A binder at this site on HypA, a hydrogenase maturation factor from Syntrophus aciditrophicus, had two kinds of chemistry to satisfy. A helix mixed small serines and acidic side chains with hydrophobic ones, while a neighbouring strand offered backbone groups for hydrogen bonding. The binder was a 65-residue miniprotein. All structures and outcomes here were computed, with no affinity measurements to support them.

Target sequence: MHELSLVSSILDIIEDYAAQDGFRRVNNLRLSCGRLSGVDLQCLRFAFEVLSRETRSEGATLEIDFLPIVISCLNCGEDTEVEYVEASCPECGSENVLLAGGTEELRLLELDVD

Starting binder: RKKIRLPGIELKKLNLPPIETPEGKIIIYDAFEYDDLKSGYTYFTFFLILKGKKYKIKIKKIINQ

Backbone model:
């Protein structure tokens, strides 16, 4: 995933909200990013710094919730944070599991504006 | 100073094949979509190369239903 393209899209969303709301400056942007998204956080922060220049988002703090991979077991009911996607529950060994968190998601959550 | 909570806008990456045209081959190297339930639109952003030049195209479409 190209972090420059991603940030460009995020800034477009911010500008659309500014046109509706009328705010003039972004102080903080909060994102959530699943571990499986393939996003390099350092590259994302650098891309944001570069692309936000001369926009209402320049100098804004970029707050990122990096979501760990979570396996939910349908057999025992446990949710387990794991470092890798696994086919079985780490607690009971059941293969009746689903991927409950840390997916390919990337979400805009909140803006702090003036 | 205020906080604006977004409606949980998720950017979904699209993987699209190249498009052959009489003008040349269009390579789509990134594409994203998101639904904005507040506005009632789905937004698409495409990042593409045609004849060695990069283009950014934004399209909106009314959310079906």
């Amino acid at each position: 995933m190209h972090e420059l393209s991603l940030v460009s899209s995020i800034l477009d969303i911010i500008e659309d909200y500014a046109a509706q709301d009328g705010f003039r400056r972004v102080n903080n942007l909060r994102l959530s990013c699943g571990r499986l998204s393939g996003v390099d956080l350092q590259c994302l922060r650098f891309a944001f710094e570069v692309l936000s220049r001369e926009t209402r988002s320049e100098g804004a703090t970029l707050e990122i919730d990096f979501l760990p991979i979570v396996i939910s077991c349908l057999n025992c009911g446990e949710d387990t944070e794991v470092e890798y996607v696994e086919a079985s529950c780490p607690e009971c060994g059941s293969e009746n599991v689903l991927l409950a968190g840390g997916t390919e998601e990337l979400r805009l959550l909140e803006l702090d504006v003036d | 100073r205020k906080k604006i909570r977004l409606p949980g806008i998720e950017l979904k990456k699209l993987n699209l094949p190249p498009i052959e045209t009489p003008e040349g081959k269009i390579i789509i190297y990134d594409a994203f979509e998101y639904d904005d339930l507040k506005s009632g639109y789905t937004y698409f952003t495409f990042f593409l190369i045609l004849k060695g030049k990069k283009y950014k195209i934004k399209i909106k479409k009314i959310i079906n239903q």

Each mutant was made from, and compared with, the best binder up to that point, called the parent sequence. Mutations always refer to the binder.

I4E+F47V was predicted to diminish binding. In the binder's first strand, I4 had rested against target D21, F23 and V113, while F47, in the fifth strand, had covered target S5 and S8. The mutant could not be placed reliably. A carboxylate in a largely hydrophobic site and reduced cover for the helix were both plausible causes.

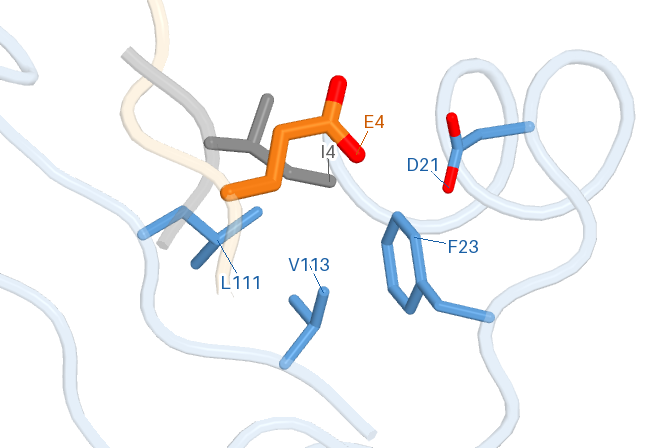
I4E beside target D21, F23, L111 and V113, with the old side chain gray, the new one orange and target residues blue. The close-ups each come from a single predicted structure, whose polar contacts are dashed; the description keeps to bonds found in a majority of the models.

For F47N+K58N, the predicted effect was negative. The mutations removed the ring over target S5 and S8 and a sixth-strand lysine that had grazed target D12 and D16. No dependable pose emerged, so lost packing and lost charge complementarity could not be told apart.

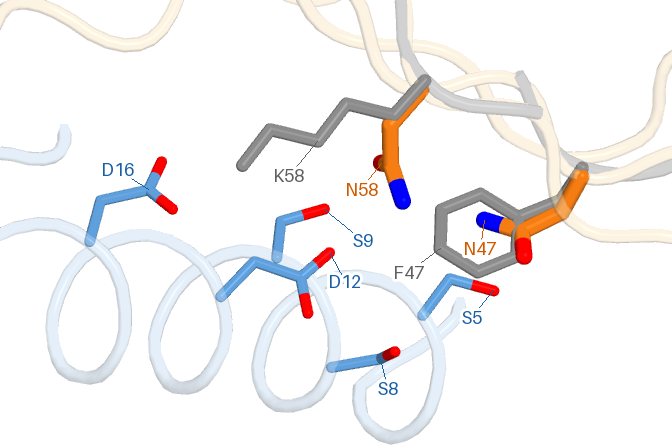
F47N+K58N laid onto the parent's pose, near target S5, S8, S9, D12 and D16.

K38R+T45I was predicted to boost binding and became the parent sequence. Binder loop residue K38 had lacked a steady partner, whereas arginine lay against target Y17 and formed a salt bridge with target D21. In the fifth strand, isoleucine packed against target S9, which threonine had only brushed, and binder L11 also reached that serine. Either mutation could have supplied the gain.

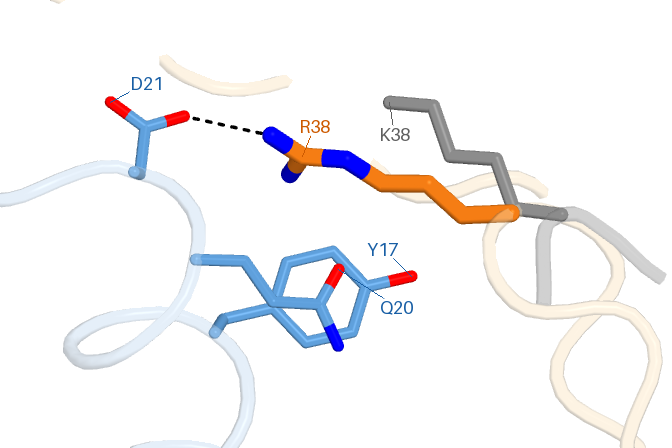
K38R with target Y17, Q20 and D21.

K2R left predicted binding about the same and was not kept. Both residues held the first strand to target V113 through a backbone hydrogen bond and packing. Arginine added a salt bridge to target D21, but binder R38 and I4 lost their contacts with that aspartate, suggesting an exchange of partners with no net benefit.

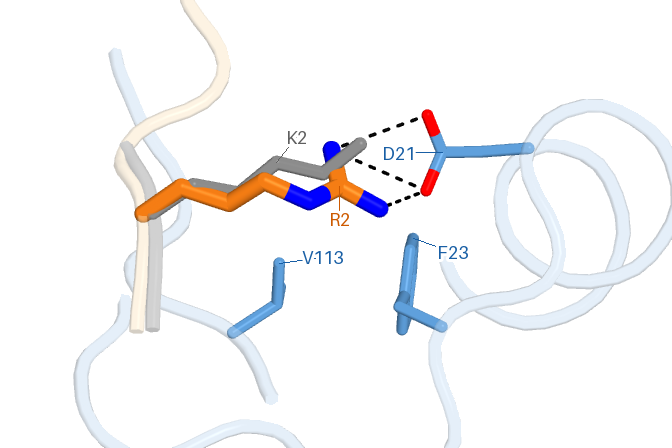
K2R with target D21, F23 and V113.

Predicted binding was much weaker for D30L+F32Y. In the binder's fourth strand, D30 had hydrogen-bonded to target S5, and F32 had leaned on target S5 and L6. Leucine could not make that hydrogen bond, and tyrosine's hydroxyl may have fitted poorly, but there was no trustworthy pose in which to check either idea.

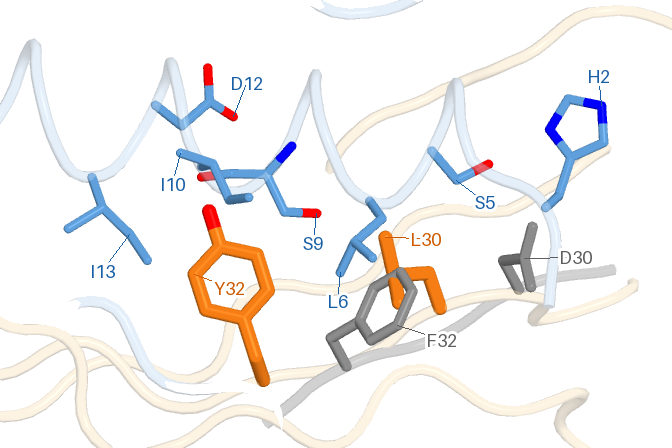
D30L+F32Y laid onto the parent's pose, near target H2, S5, L6, S9, I10, D12 and I13.

The predicted effect of R1N was positive, and the mutation was carried forward. At the binder's N-terminus, arginine had only skimmed target D112, V113 and D114, and asparagine did likewise while also approaching target N27. Farther away, binder L11 gained packing against target L108. These small changes did not clearly explain the improvement.

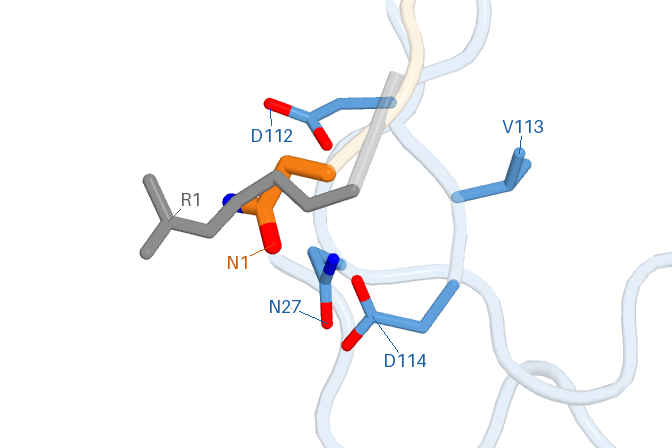
R1N with target N27, D112, V113 and D114.

L11W+D36M was predicted to diminish binding sharply. Binder loop residue L11 had sat between helix and strand, against target S9, I13 and L108. Tryptophan kept the backbone hydrogen bond to target L106 and spread onto target I10 and R107. In the fourth strand, methionine touched target D16 and Y17 but gave up aspartate's hydrogen bond to that tyrosine. Binder D30 also lost its bond to target H2, so the bulky ring may have shifted the fit, although neither mutation was tested alone.

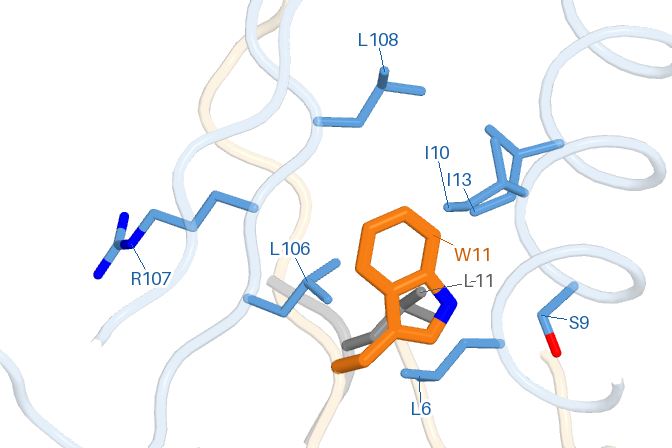
L11W among target L6, S9, I10, I13, L106, R107 and L108.

R5K+F47L gave weaker predicted binding. Lysine preserved the first strand's salt bridge to target E110, while leucine at position 47 retained target S5 but no longer reached target S8. That reduced cover was the more visible loss, though this pair alone could not establish the cause.

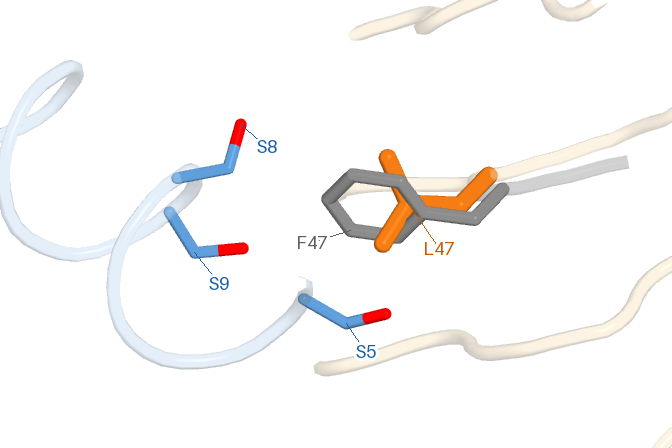
F47L with target S5, S8 and S9.

With I4K+D30N, the predicted effect was strongly negative. Lysine brought a charge to where isoleucine had met target F23 and V113, and asparagine removed the charge from a side chain that had hydrogen-bonded to target H2 and S5. Both ends of the interface may have suffered, but the mutant's placement was too uncertain to tell.

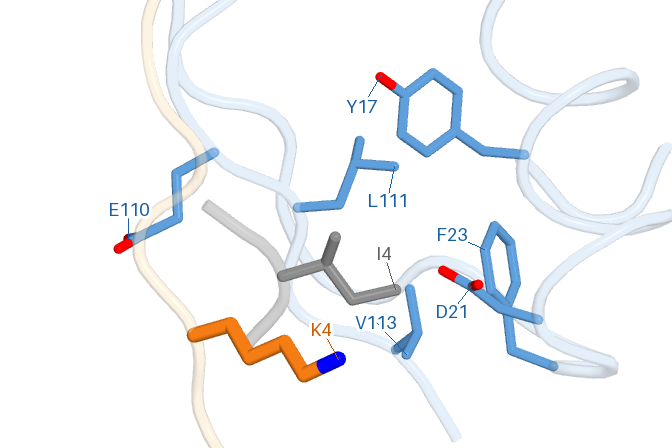
I4K laid onto the parent's pose, near target Y17, D21, F23, E110, L111 and V113.

I4V was essentially neutral for predicted binding, and the parent sequence stayed. Valine kept the packing against target F23 and V113 and the backbone bond to target L111, while touching target Y17 in place of D21. A slightly smaller branched hydrophobe apparently served this site equally well.

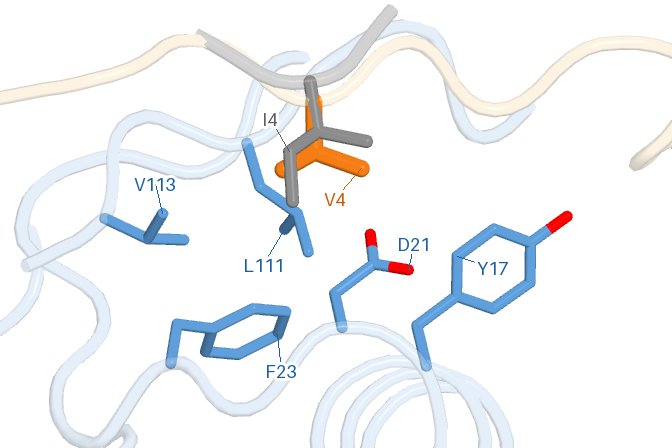
I4V with target Y17, D21, F23, L111 and V113.

Predicted binding weakened with I4Q+R38I. Glutamine made only glancing contact around target F23 and V113, and the backbone bond to target L111 was gone. Isoleucine at position 38 still met target Y17 but could not reproduce arginine's hydrogen bond to target Q20 or salt bridge to target D21. Each position had lost chemistry suited to its surroundings, so both may have contributed.

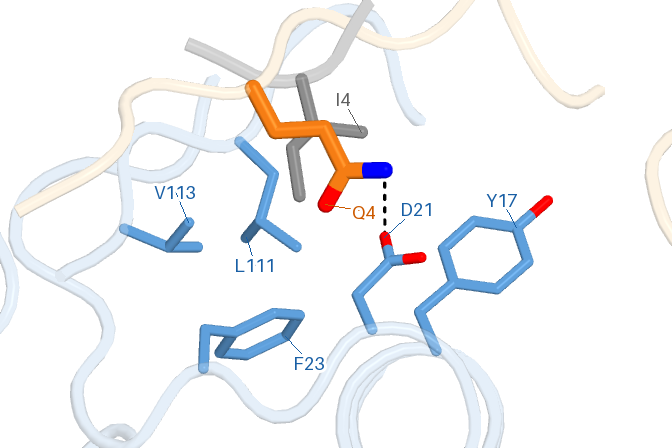
I4Q with target Y17, D21, F23, L111 and V113.

N1Q+L11I had a negative predicted effect. Glutamine gained a backbone hydrogen bond with target D114, while isoleucine at position 11 stayed on target I13 but traded target S9 and L108 for L6 and I10. Elsewhere, the salt bridge to target D21 passed from binder R38 to K2, and packing against target E105 and E110 was lost. This mixture of gains and losses pointed to no single cause.

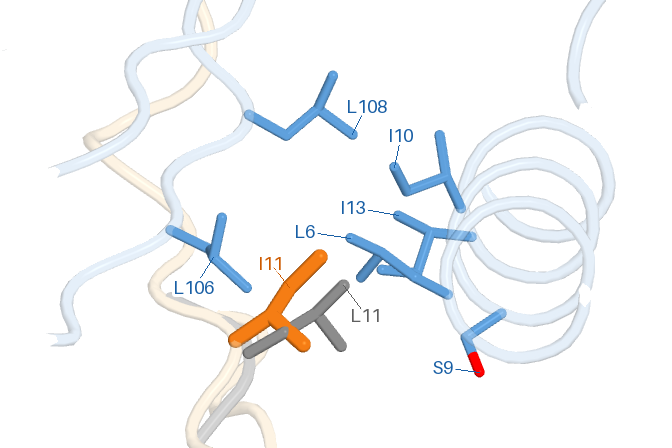
L11I among target L6, S9, I10, I13, L106 and L108.

F47L alone was predicted to diminish binding greatly. Leucine again touched target S5 and missed S8. A broad aromatic face probably spanned these small serines better, in keeping with the poorer results of the mutants carrying valine or asparagine here. The contacts did not explain why the penalty had been smaller alongside R5K.

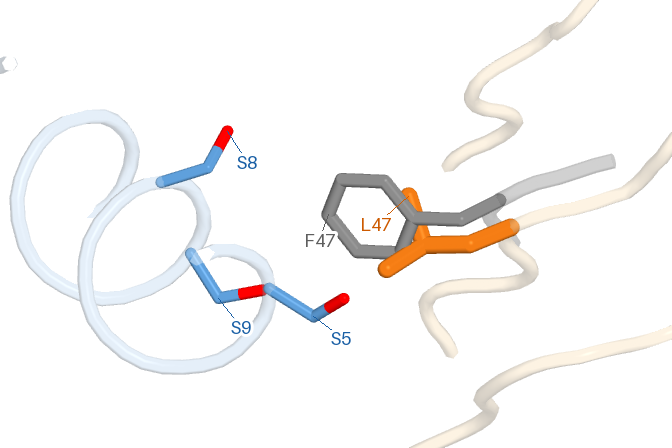
F47L as a single mutation, with target S5, S8 and S9.

Predicted binding was stronger for K2Q+F32I, which became the parent sequence. Glutamine kept the backbone bond and packing with target V113, and isoleucine met target H2, S5 and L6 just as phenylalanine had. Binder L11 moved from target S9 to I10. A more compact hydrophobe at position 32 may have let the helix settle better, but the mutated residues had no new partners to account for the gain.

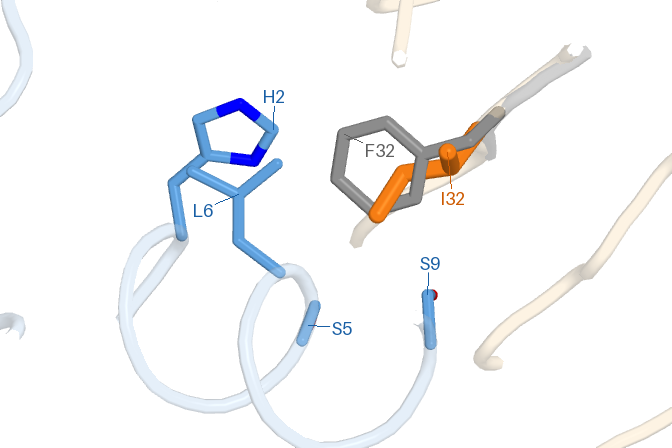
F32I with target H2, S5, L6 and S9.

Q2K+K58R made no appreciable difference to predicted binding and was not retained. The restored lysine held target V113 as glutamine had, and arginine maintained the salt bridge that binder K58 by then made with target D16.

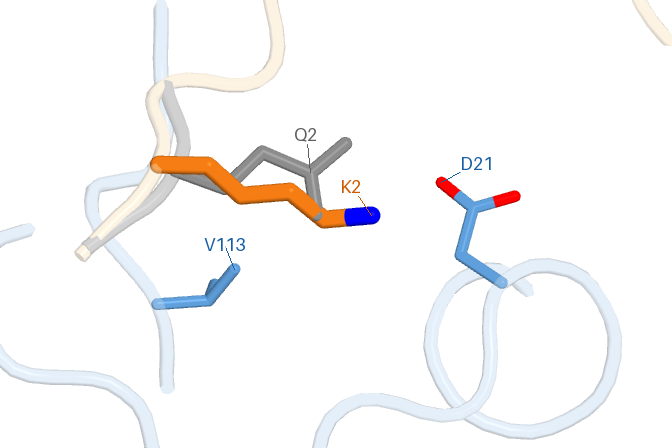
Q2K with target D21 and V113.

K58R by itself also left predicted binding level, so lysine remained. Either cation paired with target D16, suggesting that side-chain shape mattered little there. Together with the preceding mutant, this implied that glutamine and lysine were interchangeable at position 2, and that F32I was the likelier source of the earlier gain.

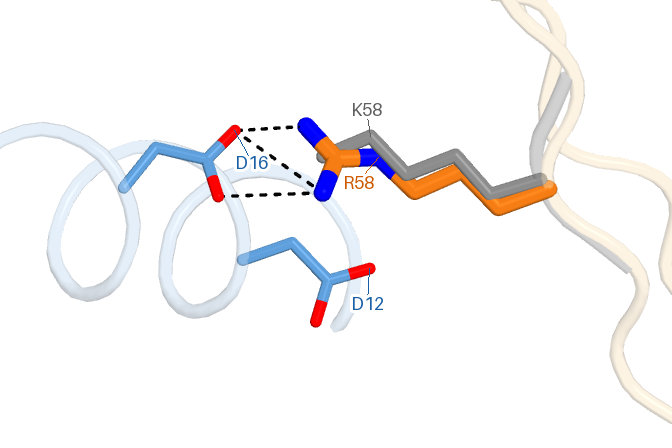
K58R with target D12 and D16.

The best design overall carried R1N+K2Q+F32I+K38R+T45I. Its predicted binding was much stronger than that of the starting binder, and its interface was modelled with confidence.

Final binder: NQKIRLPGIELKKLNLPPIETPEGKIIIYDAIEYDDLRSGYTYFIFFLILKGKKYKIKIKKIINQ

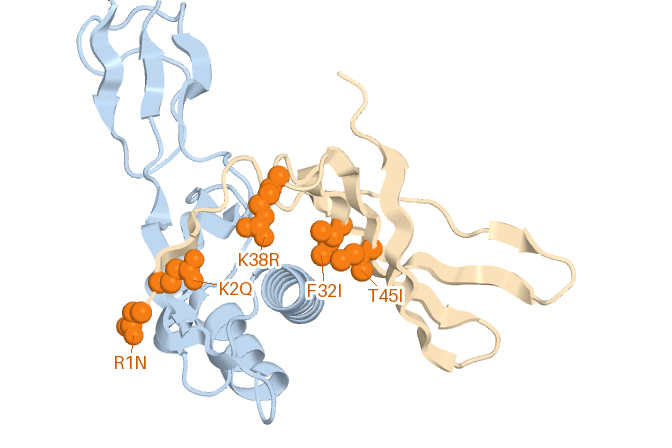
The whole final complex, with the target pale blue, the binder pale orange and side chains that differ from the start as orange spheres.

Along the target's strand, the predictions favored backbone pairing from binder positions 2, 4, 6, 9 and 11 to target V113, L111, L109, L108 and L106, respectively. Position 4 suited a branched hydrophobe, isoleucine or valine, against target F23 and V113, and the best design kept leucine at position 11, between strand and helix. Position 2 accepted lysine, arginine or glutamine.

Along the target's helix, the clearest preference was for phenylalanine at binder position 47, over target S5 and S8. The favored combination also placed aspartate at 30 for target H2 and S5, compact hydrophobes at 32 and 45, aspartate at 36 for target Y17, arginine at 38 for target Y17, Q20 and D21, and either lysine or arginine at 58 for target D16. The predictions argued most directly against shrinking position 47. On the less certain evidence of paired mutations, they also disfavored polar or charged residues at 4, tryptophan or isoleucine at 11, and replacing the hydrogen-bonding aspartates at 30 and 36.